Nanobody mutations against the phenol 2-monooxygenase P2 subunit

The target was the P2 subunit of Pseudomonas phenol 2-monooxygenase: MSLVFIVLQDNDNARYLVEGIVEDNPQAKVLHQPALIRIEAENRLEIRRDTMEEKFGRTWDVQEMLVDVITIGGNVDEDEERFVLEWKN

The starting nanobody, numbered sequentially along the chain, was: QVQLQESGGGLVQAGGSLRLSCTTSGLTVSDVNLSWFRQAPGEEREFVGAIYSRIDRTDYADSVKGRFTISRDNAKNTFYLQMNSLKTEDTAVYYCAALMIRYGGRPRLFQYWGQGTQVTVSS

Predicted structure:
């Protein structure tokens, strides 16, 4: 499976998260469902701290996002600057 | 010490039904978001469906919608994948996977995988 995804709770934070994710992953597909937002991408989905700080208008760290995460599809590679979903073979 | 174990795989004729189980330990099933994935020979792992226990929701890949159903049994610490109207293209090793986020201190994400169970659908 080359498709990676993240599912978020549909709340006020999620609106900012979606904007930042789509900016850095322009091929990503956003699927709205009741109370949930699903974001899918082929091969790789990268969520960047610097983009999120611009969207939120404040400091933001990658771990802060996890309170809004429902589930993911892909292996996680994260550090202080980014959160990456990518299947590892 | 979270552990997941799939069972219930086997050989079934096309059009038949099969129920897979994902037996868990070290987690509370009503609090878990659990996903099913499958992988056929020479292919990459594919999302099949998920149950989001905390919000009581399920989600399915388009290829299995209407045919597969995910459920749980809290007393048995077990999740199920009911597969109906099976097709030869459903032949794969099926895996369950759990996602946990721990909130003590900084939030941390943990993924756990089962070992897989083979499903073979013959024509």
């Amino acid at each position: 499976m080359s498709l990676v995804f993240i599912v978020l709770q549909d709340n006020d934070n999620a609106r900012y998260l979606v904007e930042g994710i789509v900016e850095d992953n322009p091929q990503a597909k956003v699927l709205h469902q009741p109370a949930l937002i699903r974001i899918e991408a082929e091969n790789r989905l990268e969520i960047r701290r610097d983009t999120m700080e611009e969207k939120f208008g404040r400091t933001w760290d990658v771990q802060e996002m996890l309170v809004d995460v429902i589930t993911i599809g892909g292996n996680v590679d994260e550090d202080e600057e980014r959160f990456v979903l990518e299947w590892k073979n | 010490q979270v552990q997941l174990q799939e069972s219930g795989g086997g050989l079934v004729q096309a059009g038949g039904s099969l129920r897979l189980s994902c037996t868990t330990s070290g987690l509370t099933v009503s609090d878990v978001n659990l996903s099913w994935f499958r992988q056929a020979p020479g292919e990459e792992r594919e999302f099949v469906g998920a149950i989001y226990s905390r919000i009581d929701r399920t989600d399915y890949a388009d290829s299995v919608k209407g045919r597969f159903t995910i459920s749980r049994d809290n007393a048995k610490n077990t999740f199920y994948l009911q597969m109906n109207s099976l097709k030869t293209e459903d032949t794969a090793v099926y895996y369950c996977a759990a996602l946990m986020i721990r909130y003590g201190g900084r939030p941390r994400l943990f993924q756990y995988w089962g070992q897989g169970t083979q499903v073979t659908v013959s024509s």

All structures and binding effects here were computed rather than measured, and could be mistaken.

1. The Leu99→Gln/Gln111→Met variant was predicted to bind less tightly than the starting design, which remained the baseline. In CDR3, Leu99 had packed against target Thr71 and Ile72. Glutamine hydrogen-bonded to both but packed only against Ile72. Met111 lost the bond to the target's Gly74 backbone and found no steady partner. The new polar contacts apparently did not cover these losses, though either mutation could have been responsible.

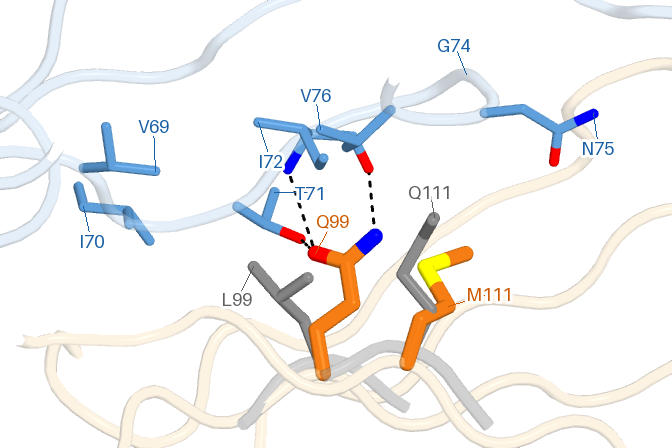
Leu99→Gln/Gln111→Met near target Thr71, Ile72 and Gly74, with old side chains gray, new ones orange and target residues blue. Throughout, dashed lines are the polar contacts of just the one model drawn; the text goes by what most predictions agree on, which may be fewer bonds.

2. When Asp59→Glu/Leu99→Ile was introduced, predicted binding improved, and this variant became the baseline. Glu59 in CDR2 kept the salt bridge to target Arg38, now also packing against it and hydrogen-bonding to target Gln33. Its extra methylene plausibly supplied the reach. Ile99 retained leucine's contacts, while binder Ile55 lost its packing on target Leu36. The visible gains were at position 59, but both mutations went forward together.

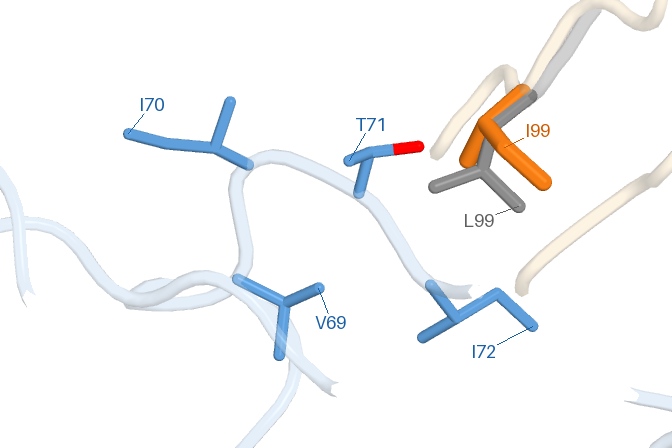
Leu99→Ile beside target Val69, Ile70, Thr71 and Ile72.

3. Next came Tyr52→Ser/Arg108→Lys, for which modelled binding worsened, so the baseline stood. The Tyr52 ring in CDR2 had covered target Leu36, Ile70 and Thr71, whereas serine only grazed Thr71. Binder Phe37 also lost its contact with target Phe5. Position 108 hardly reached target Leu66 with either side chain, making the missing ring the likelier cause.

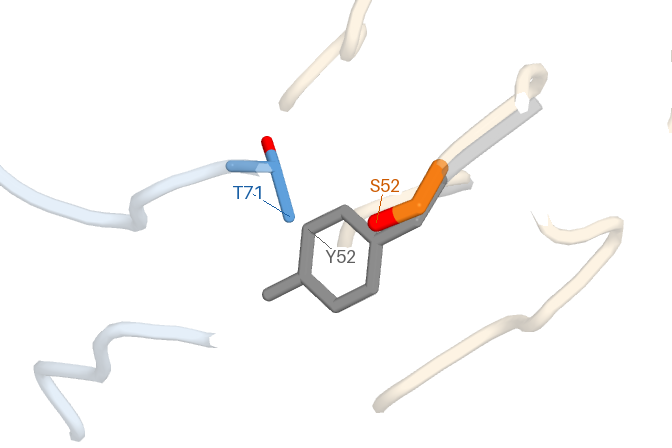
Tyr52→Ser near target Thr71, with the old binder overlaid on the new pose.

4. Incorporating Leu109→Lys sharply reduced predicted affinity, and the mutation was dropped. Leu109 in CDR3 had rested against target Leu66 and Ile72. The variant could not be placed reliably on the target, so its contacts were unknown. A reasonable inference was that these two nonpolar side chains offered a charged amine nothing in exchange for giving up water.

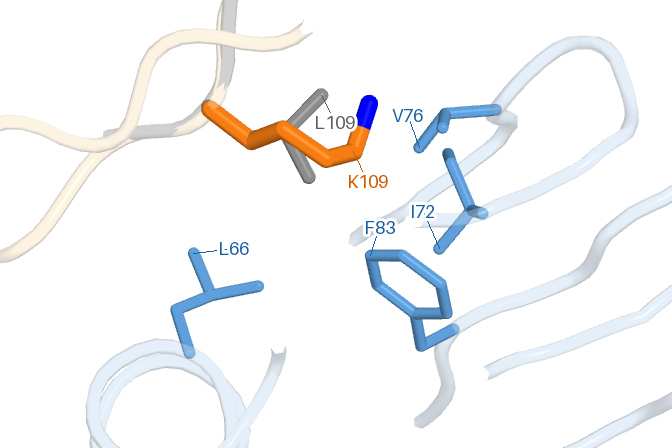
Leu109→Lys with target Leu66, Ile72, Val76 and Phe83.

5. Compared with the baseline, Arg57→Ile produced tighter computed binding and was carried forward. Arg57 in CDR2 had packed against target Pro34 and hydrogen-bonded to its backbone. Isoleucine only brushed target Pro34, Ala35 and Leu36, and binder Glu44 lost its bond to the backbone of target Ser2. These contact losses did not explain the improvement.

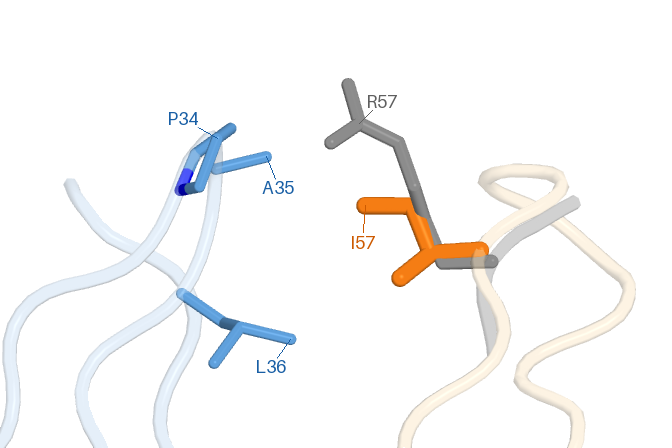
Arg57→Ile beside target Pro34, Ala35 and Leu36.

6. Under Ile99→Gln/Tyr103→Trp, expected affinity went down steeply, and neither mutation was kept. Gln99 again exchanged packing on target Thr71 for hydrogen bonds to Thr71 and the Ile72 backbone. Trp103, also in CDR3, kept the contact with target Val67 and added Leu66. Both variants with Gln99 had now fared poorly, suggesting that this strand preferred a nonpolar partner, although glutamine was never tested alone.

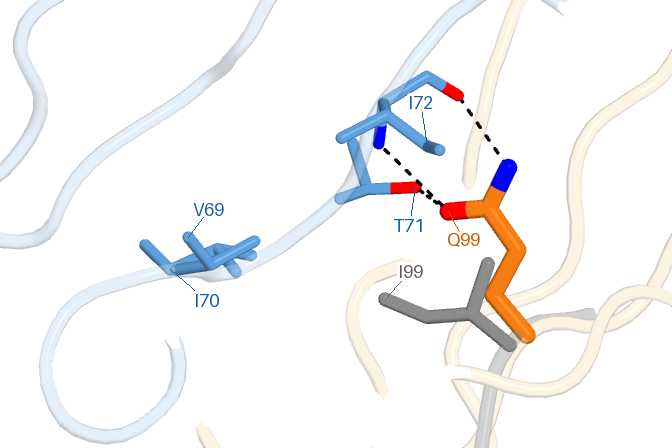
Ile99→Gln alongside target Val69 through Ile72.

7. Taken alone, Ile101→Trp was predicted to bind far less tightly than the baseline and was discarded. Ile101 in CDR3 had packed on target Leu66. Tryptophan touched target Leu66, Val69 and Ile70 and hydrogen-bonded to the Leu66 backbone, but binder Tyr103 lost its hold on target Val67. The bulky indole may have gained its contacts at the expense of the loop's overall fit.

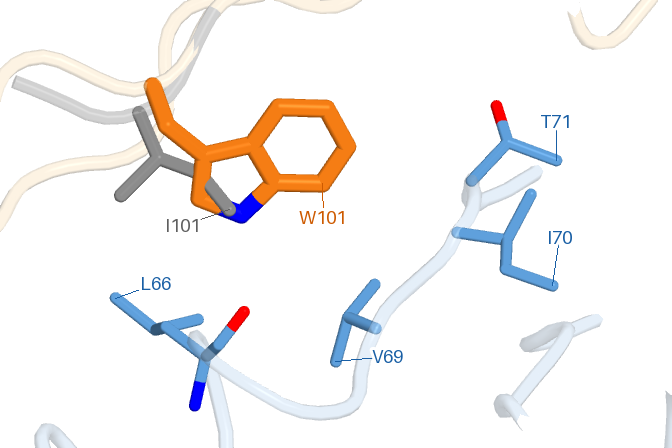
Ile101→Trp with target Leu66, Val69, Ile70 and Thr71.

8. When Glu59→Asp/Phe110→Tyr went into the baseline, modelled binding weakened, and the pair was set aside. Asp59 preserved the salt bridge to target Arg38 but lost the packing against it and the hydrogen bond to target Gln33. Position 110 in CDR3 had no lasting target contact before or after. Together with variant 2, this suggested that glutamate's length mattered as well as its charge.

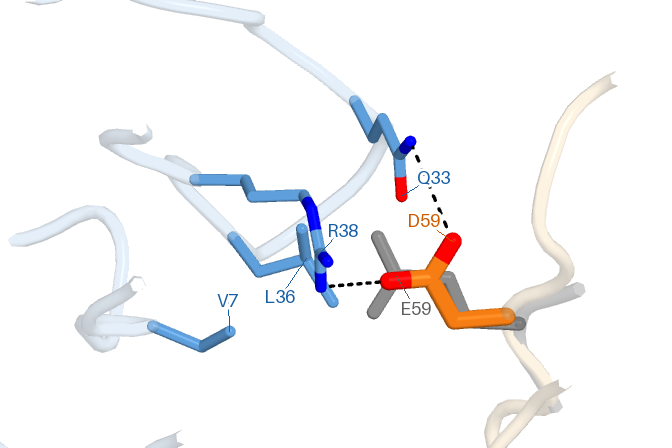
Glu59→Asp near target Val7, Gln33, Leu36 and Arg38.

9. For Tyr103→Leu/Pro107→Ser, predicted binding held about level, and the baseline was unchanged. Leucine packed against Val67 on the target helix, as tyrosine had. Ser107 kept proline's contact with target Leu66 but lost the one with Gln63. These CDR3 positions seemed fairly tolerant, with an aliphatic side chain apparently able to replace the ring at 103.

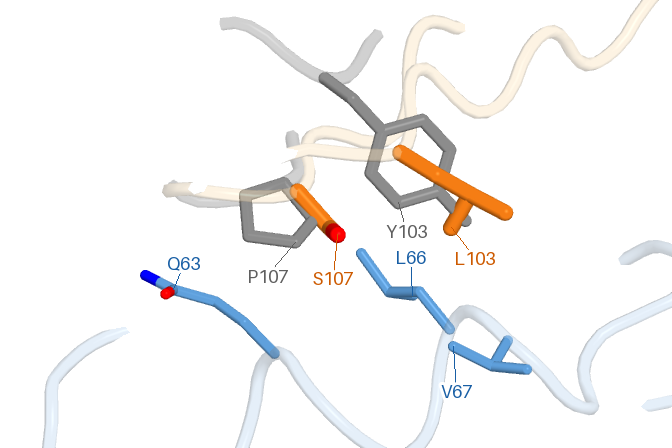
Tyr103→Leu/Pro107→Ser beside target Gln63, Leu66 and Val67.

10. Incorporating Ser35→Leu/Met100→Tyr boosted computed affinity and gave a new baseline. Ser35 in CDR1 had scarcely reached target Thr71, while leucine packed against target Phe5, a suitable partner for a nonpolar side chain. Tyr100 in CDR3 skimmed target Ile70, where methionine had made no steady contact. Binder Ile99 also traded its packing on target Thr71 for a hydrogen bond from its own backbone. Leu35 offered the clearest explanation, though its effect was not isolated.

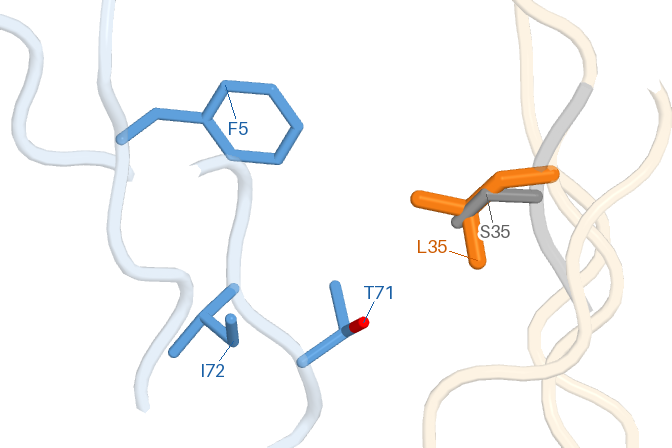
Ser35→Leu with target Phe5, Thr71 and Ile72.

11. Relative to the baseline, Leu35→Ser/Pro107→Lys produced much looser predicted binding and was not retained. Restoring serine removed that position's packing on target Phe5, and the bond from binder Ile99 to target Thr71 disappeared. Lys107 gave up proline's contact with target Leu66, instead packing on Gln63 and bonding to it through its own backbone. The result fitted a useful role for Leu35, but lysine could have added its own penalty.

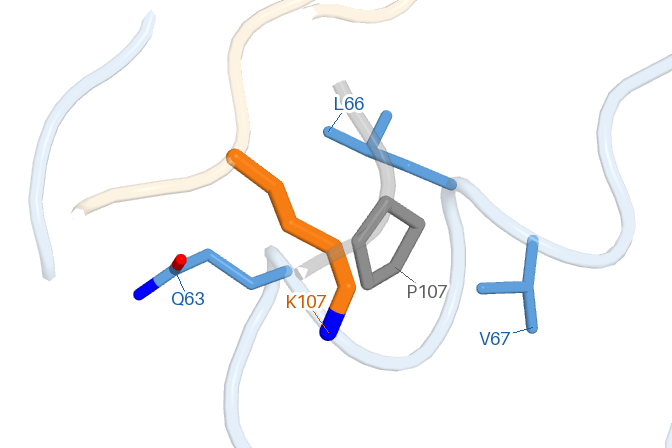
Pro107→Lys near target Gln63, Leu66 and Val67, with the old binder superimposed on the new pose.

12. With Asn33→Tyr/Ile101→Tyr, expected affinity fell a long way, leaving the baseline in place. Binder Asn33 in CDR1 had hydrogen-bonded to the target's Ile70 backbone, and Ile101 had packed on target Leu66 and Val69. No dependable model of the complex emerged. Crowding by two larger rings was plausible, particularly given the result with Trp101.

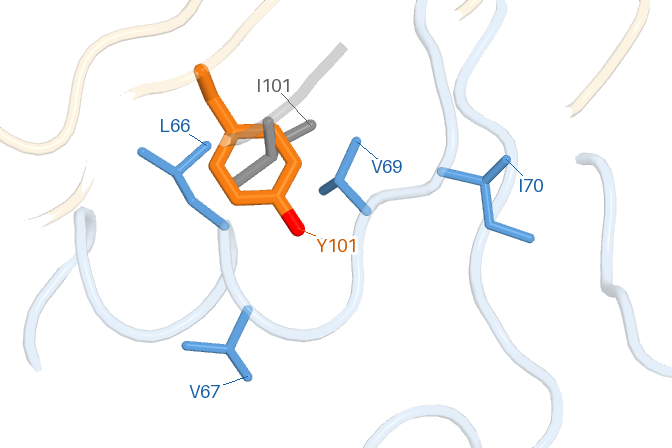
Ile101→Tyr with target Leu66, Val67, Val69 and Ile70.

13. The Leu35→Ile/Glu59→Tyr variant was modelled as binding much less tightly than the baseline and was dropped. Ile35 still touched target Phe5, although binder Phe37 no longer did. Tyr59 packed on target Arg38 but lost both the salt bridge and the hydrogen bond to target Gln33. Removing the negative charge was a likely cost, and isoleucine's different branching may also have disturbed nearby packing.

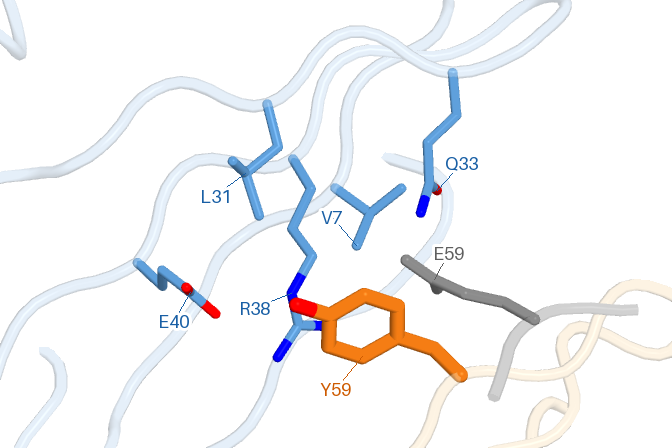
Glu59→Tyr near target Leu31, Gln33, Arg38 and Glu40.

14. When Asn33→Gln/Arg108→Lys was introduced, computed binding weakened, so the baseline stayed. The binder's new glutamine packed against target Ile70 and Thr71 but lost asparagine's hydrogen bond to the Ile70 backbone. The bond from binder Ile99 to target Thr71 went too, while position 108 remained peripheral. The shorter amide probably suited the distance to the target strand better.

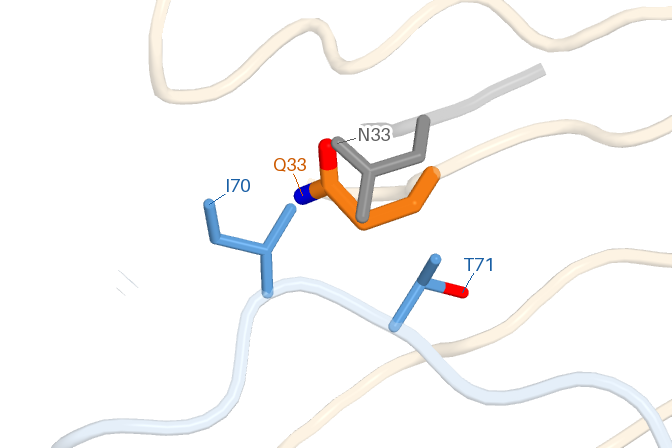
Binder Asn33→Gln beside target Ile70 and Thr71.

15. In the case of Leu35→Phe/Arg106→Leu, predicted binding worsened greatly, and the variant was discarded. Leu35 had packed on target Phe5, while Arg106 in CDR3 had only grazed target Gln63. The new binding arrangement was too uncertain to interpret. Phenylalanine may have been too large at position 35, but an effect from losing the arginine could not be excluded.

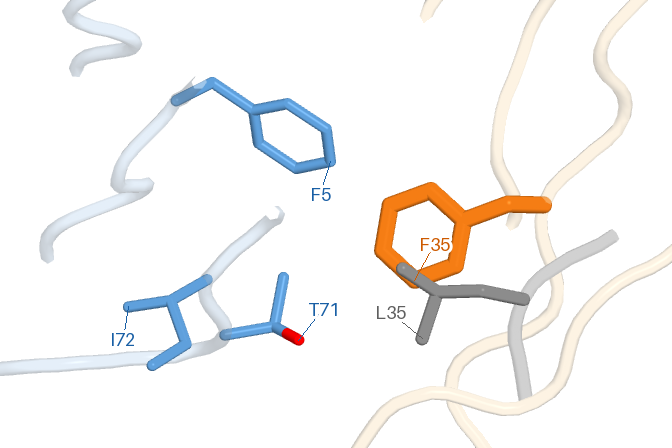
Leu35→Phe with target Phe5, Thr71 and Ile72.

16. Incorporating Tyr52→Asn cut expected affinity severely, so tyrosine stayed. Asparagine made a hydrogen bond to the target's Ile70 backbone but gave up the ring's packing on Leu36, Ile70 and Thr71. Binder Leu35 and Phe37 also lost target Phe5, and binder Phe47 lost target Arg38. As in variant 3, shrinking this side chain came with losses elsewhere, suggesting that the ring helped seat the whole binding face.

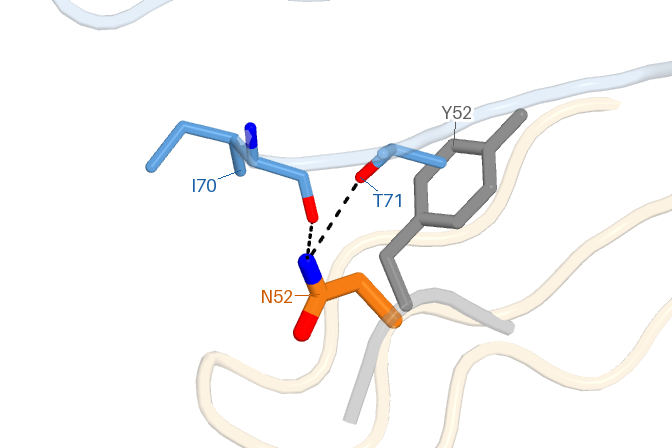
Tyr52→Asn near target Ile70 and Thr71, with the old binder overlaid on the new pose.

17. Against the baseline, Ile101→Val produced roughly equivalent predicted binding and was not adopted. Valine kept isoleucine's packing on target Leu66 and Val69, and binder Tyr103 gained a hydrogen bond to the target's Val67 backbone. A compact, branched side chain appeared sufficient here, in contrast to the large aromatics tried earlier.

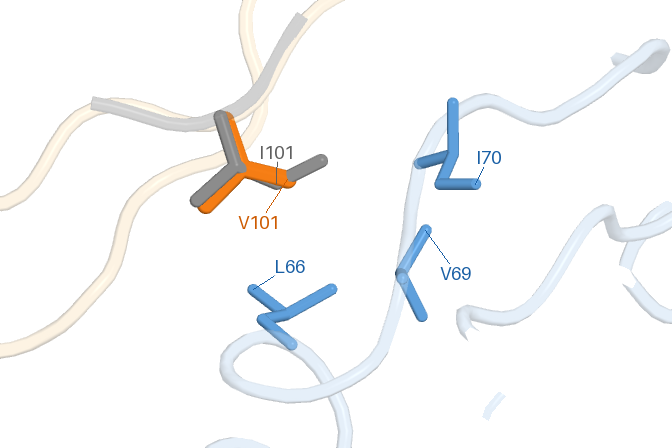
Ile101→Val beside target Leu66, Val69 and Ile70.

18. Under Leu35→Phe/Glu59→Leu, computed affinity dropped sharply, and the baseline stood. There was no trustworthy placement from which to read new contacts. Leucine could not reproduce glutamate's salt bridge to target Arg38 or its hydrogen bond to target Gln33, and Phe35 may again have crowded the space beside target Phe5. The two effects could not be separated.

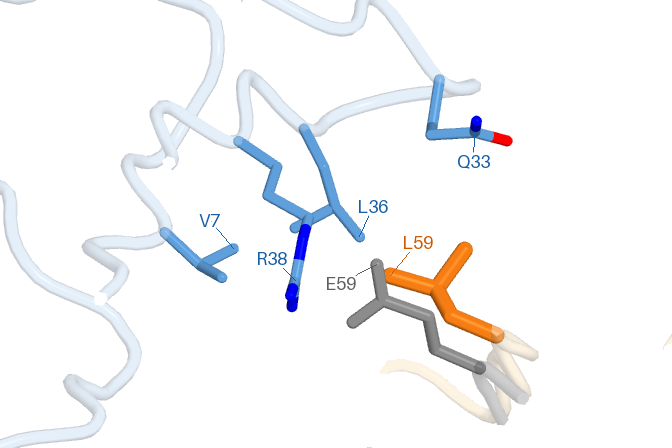
Glu59→Leu near target Val7, Gln33, Leu36 and Arg38.

The best design overall was variant 10, which carried Ser35→Leu/Arg57→Ile/Asp59→Glu/Leu99→Ile/Met100→Tyr. It was predicted to bind far better than the starting nanobody, and its interface was modelled with confidence.

Its sequence was: QVQLQESGGGLVQAGGSLRLSCTTSGLTVSDVNLLWFRQAPGEEREFVGAIYSRIDITEYADSVKGRFTISRDNAKNTFYLQMNSLKTEDTAVYYCAAIYIRYGGRPRLFQYWGQGTQVTVSS

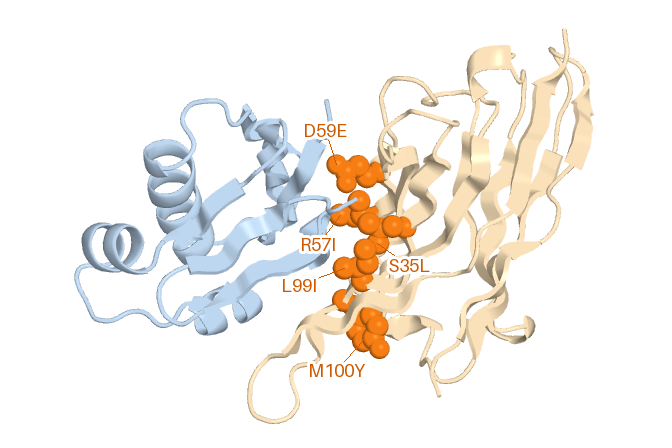
The final complex, with the target pale blue, the binder pale orange and side chains that differ from the start as orange spheres.

The predictions favored a largely nonpolar binding face with a few well-placed polar groups. Against the target's strands, that meant Tyr52 across Leu36, Ile70 and Thr71, leucine at 35 against Phe5, and aliphatic side chains at 99 and 109 against Ile72. The preferred polar residues were Glu59, reaching target Arg38 and Gln33, and binder Asn33, bonding to the target's Ile70 backbone. Isoleucine or valine at 101 suited target Leu66 and Val69, while tyrosine or leucine at 103 covered Val67. Framework residues Phe37, Phe47 and Trp113 together covered target Phe5 and Trp87, and Glu44 met the target's N-terminus, though none of these was varied. Isoleucine was favored over arginine at 57 for no evident structural reason.

The clearest things to avoid, from single mutations, were a small polar residue at 52, tryptophan at 101 and lysine at 109. With less certainty, because they came in pairs, the predictions also disfavored glutamine at 99, phenylalanine at 35, larger residues at 33, and shortening or neutralizing Glu59. Extra hydrogen bonds or bulk did not by themselves improve predicted binding when existing packing was lost.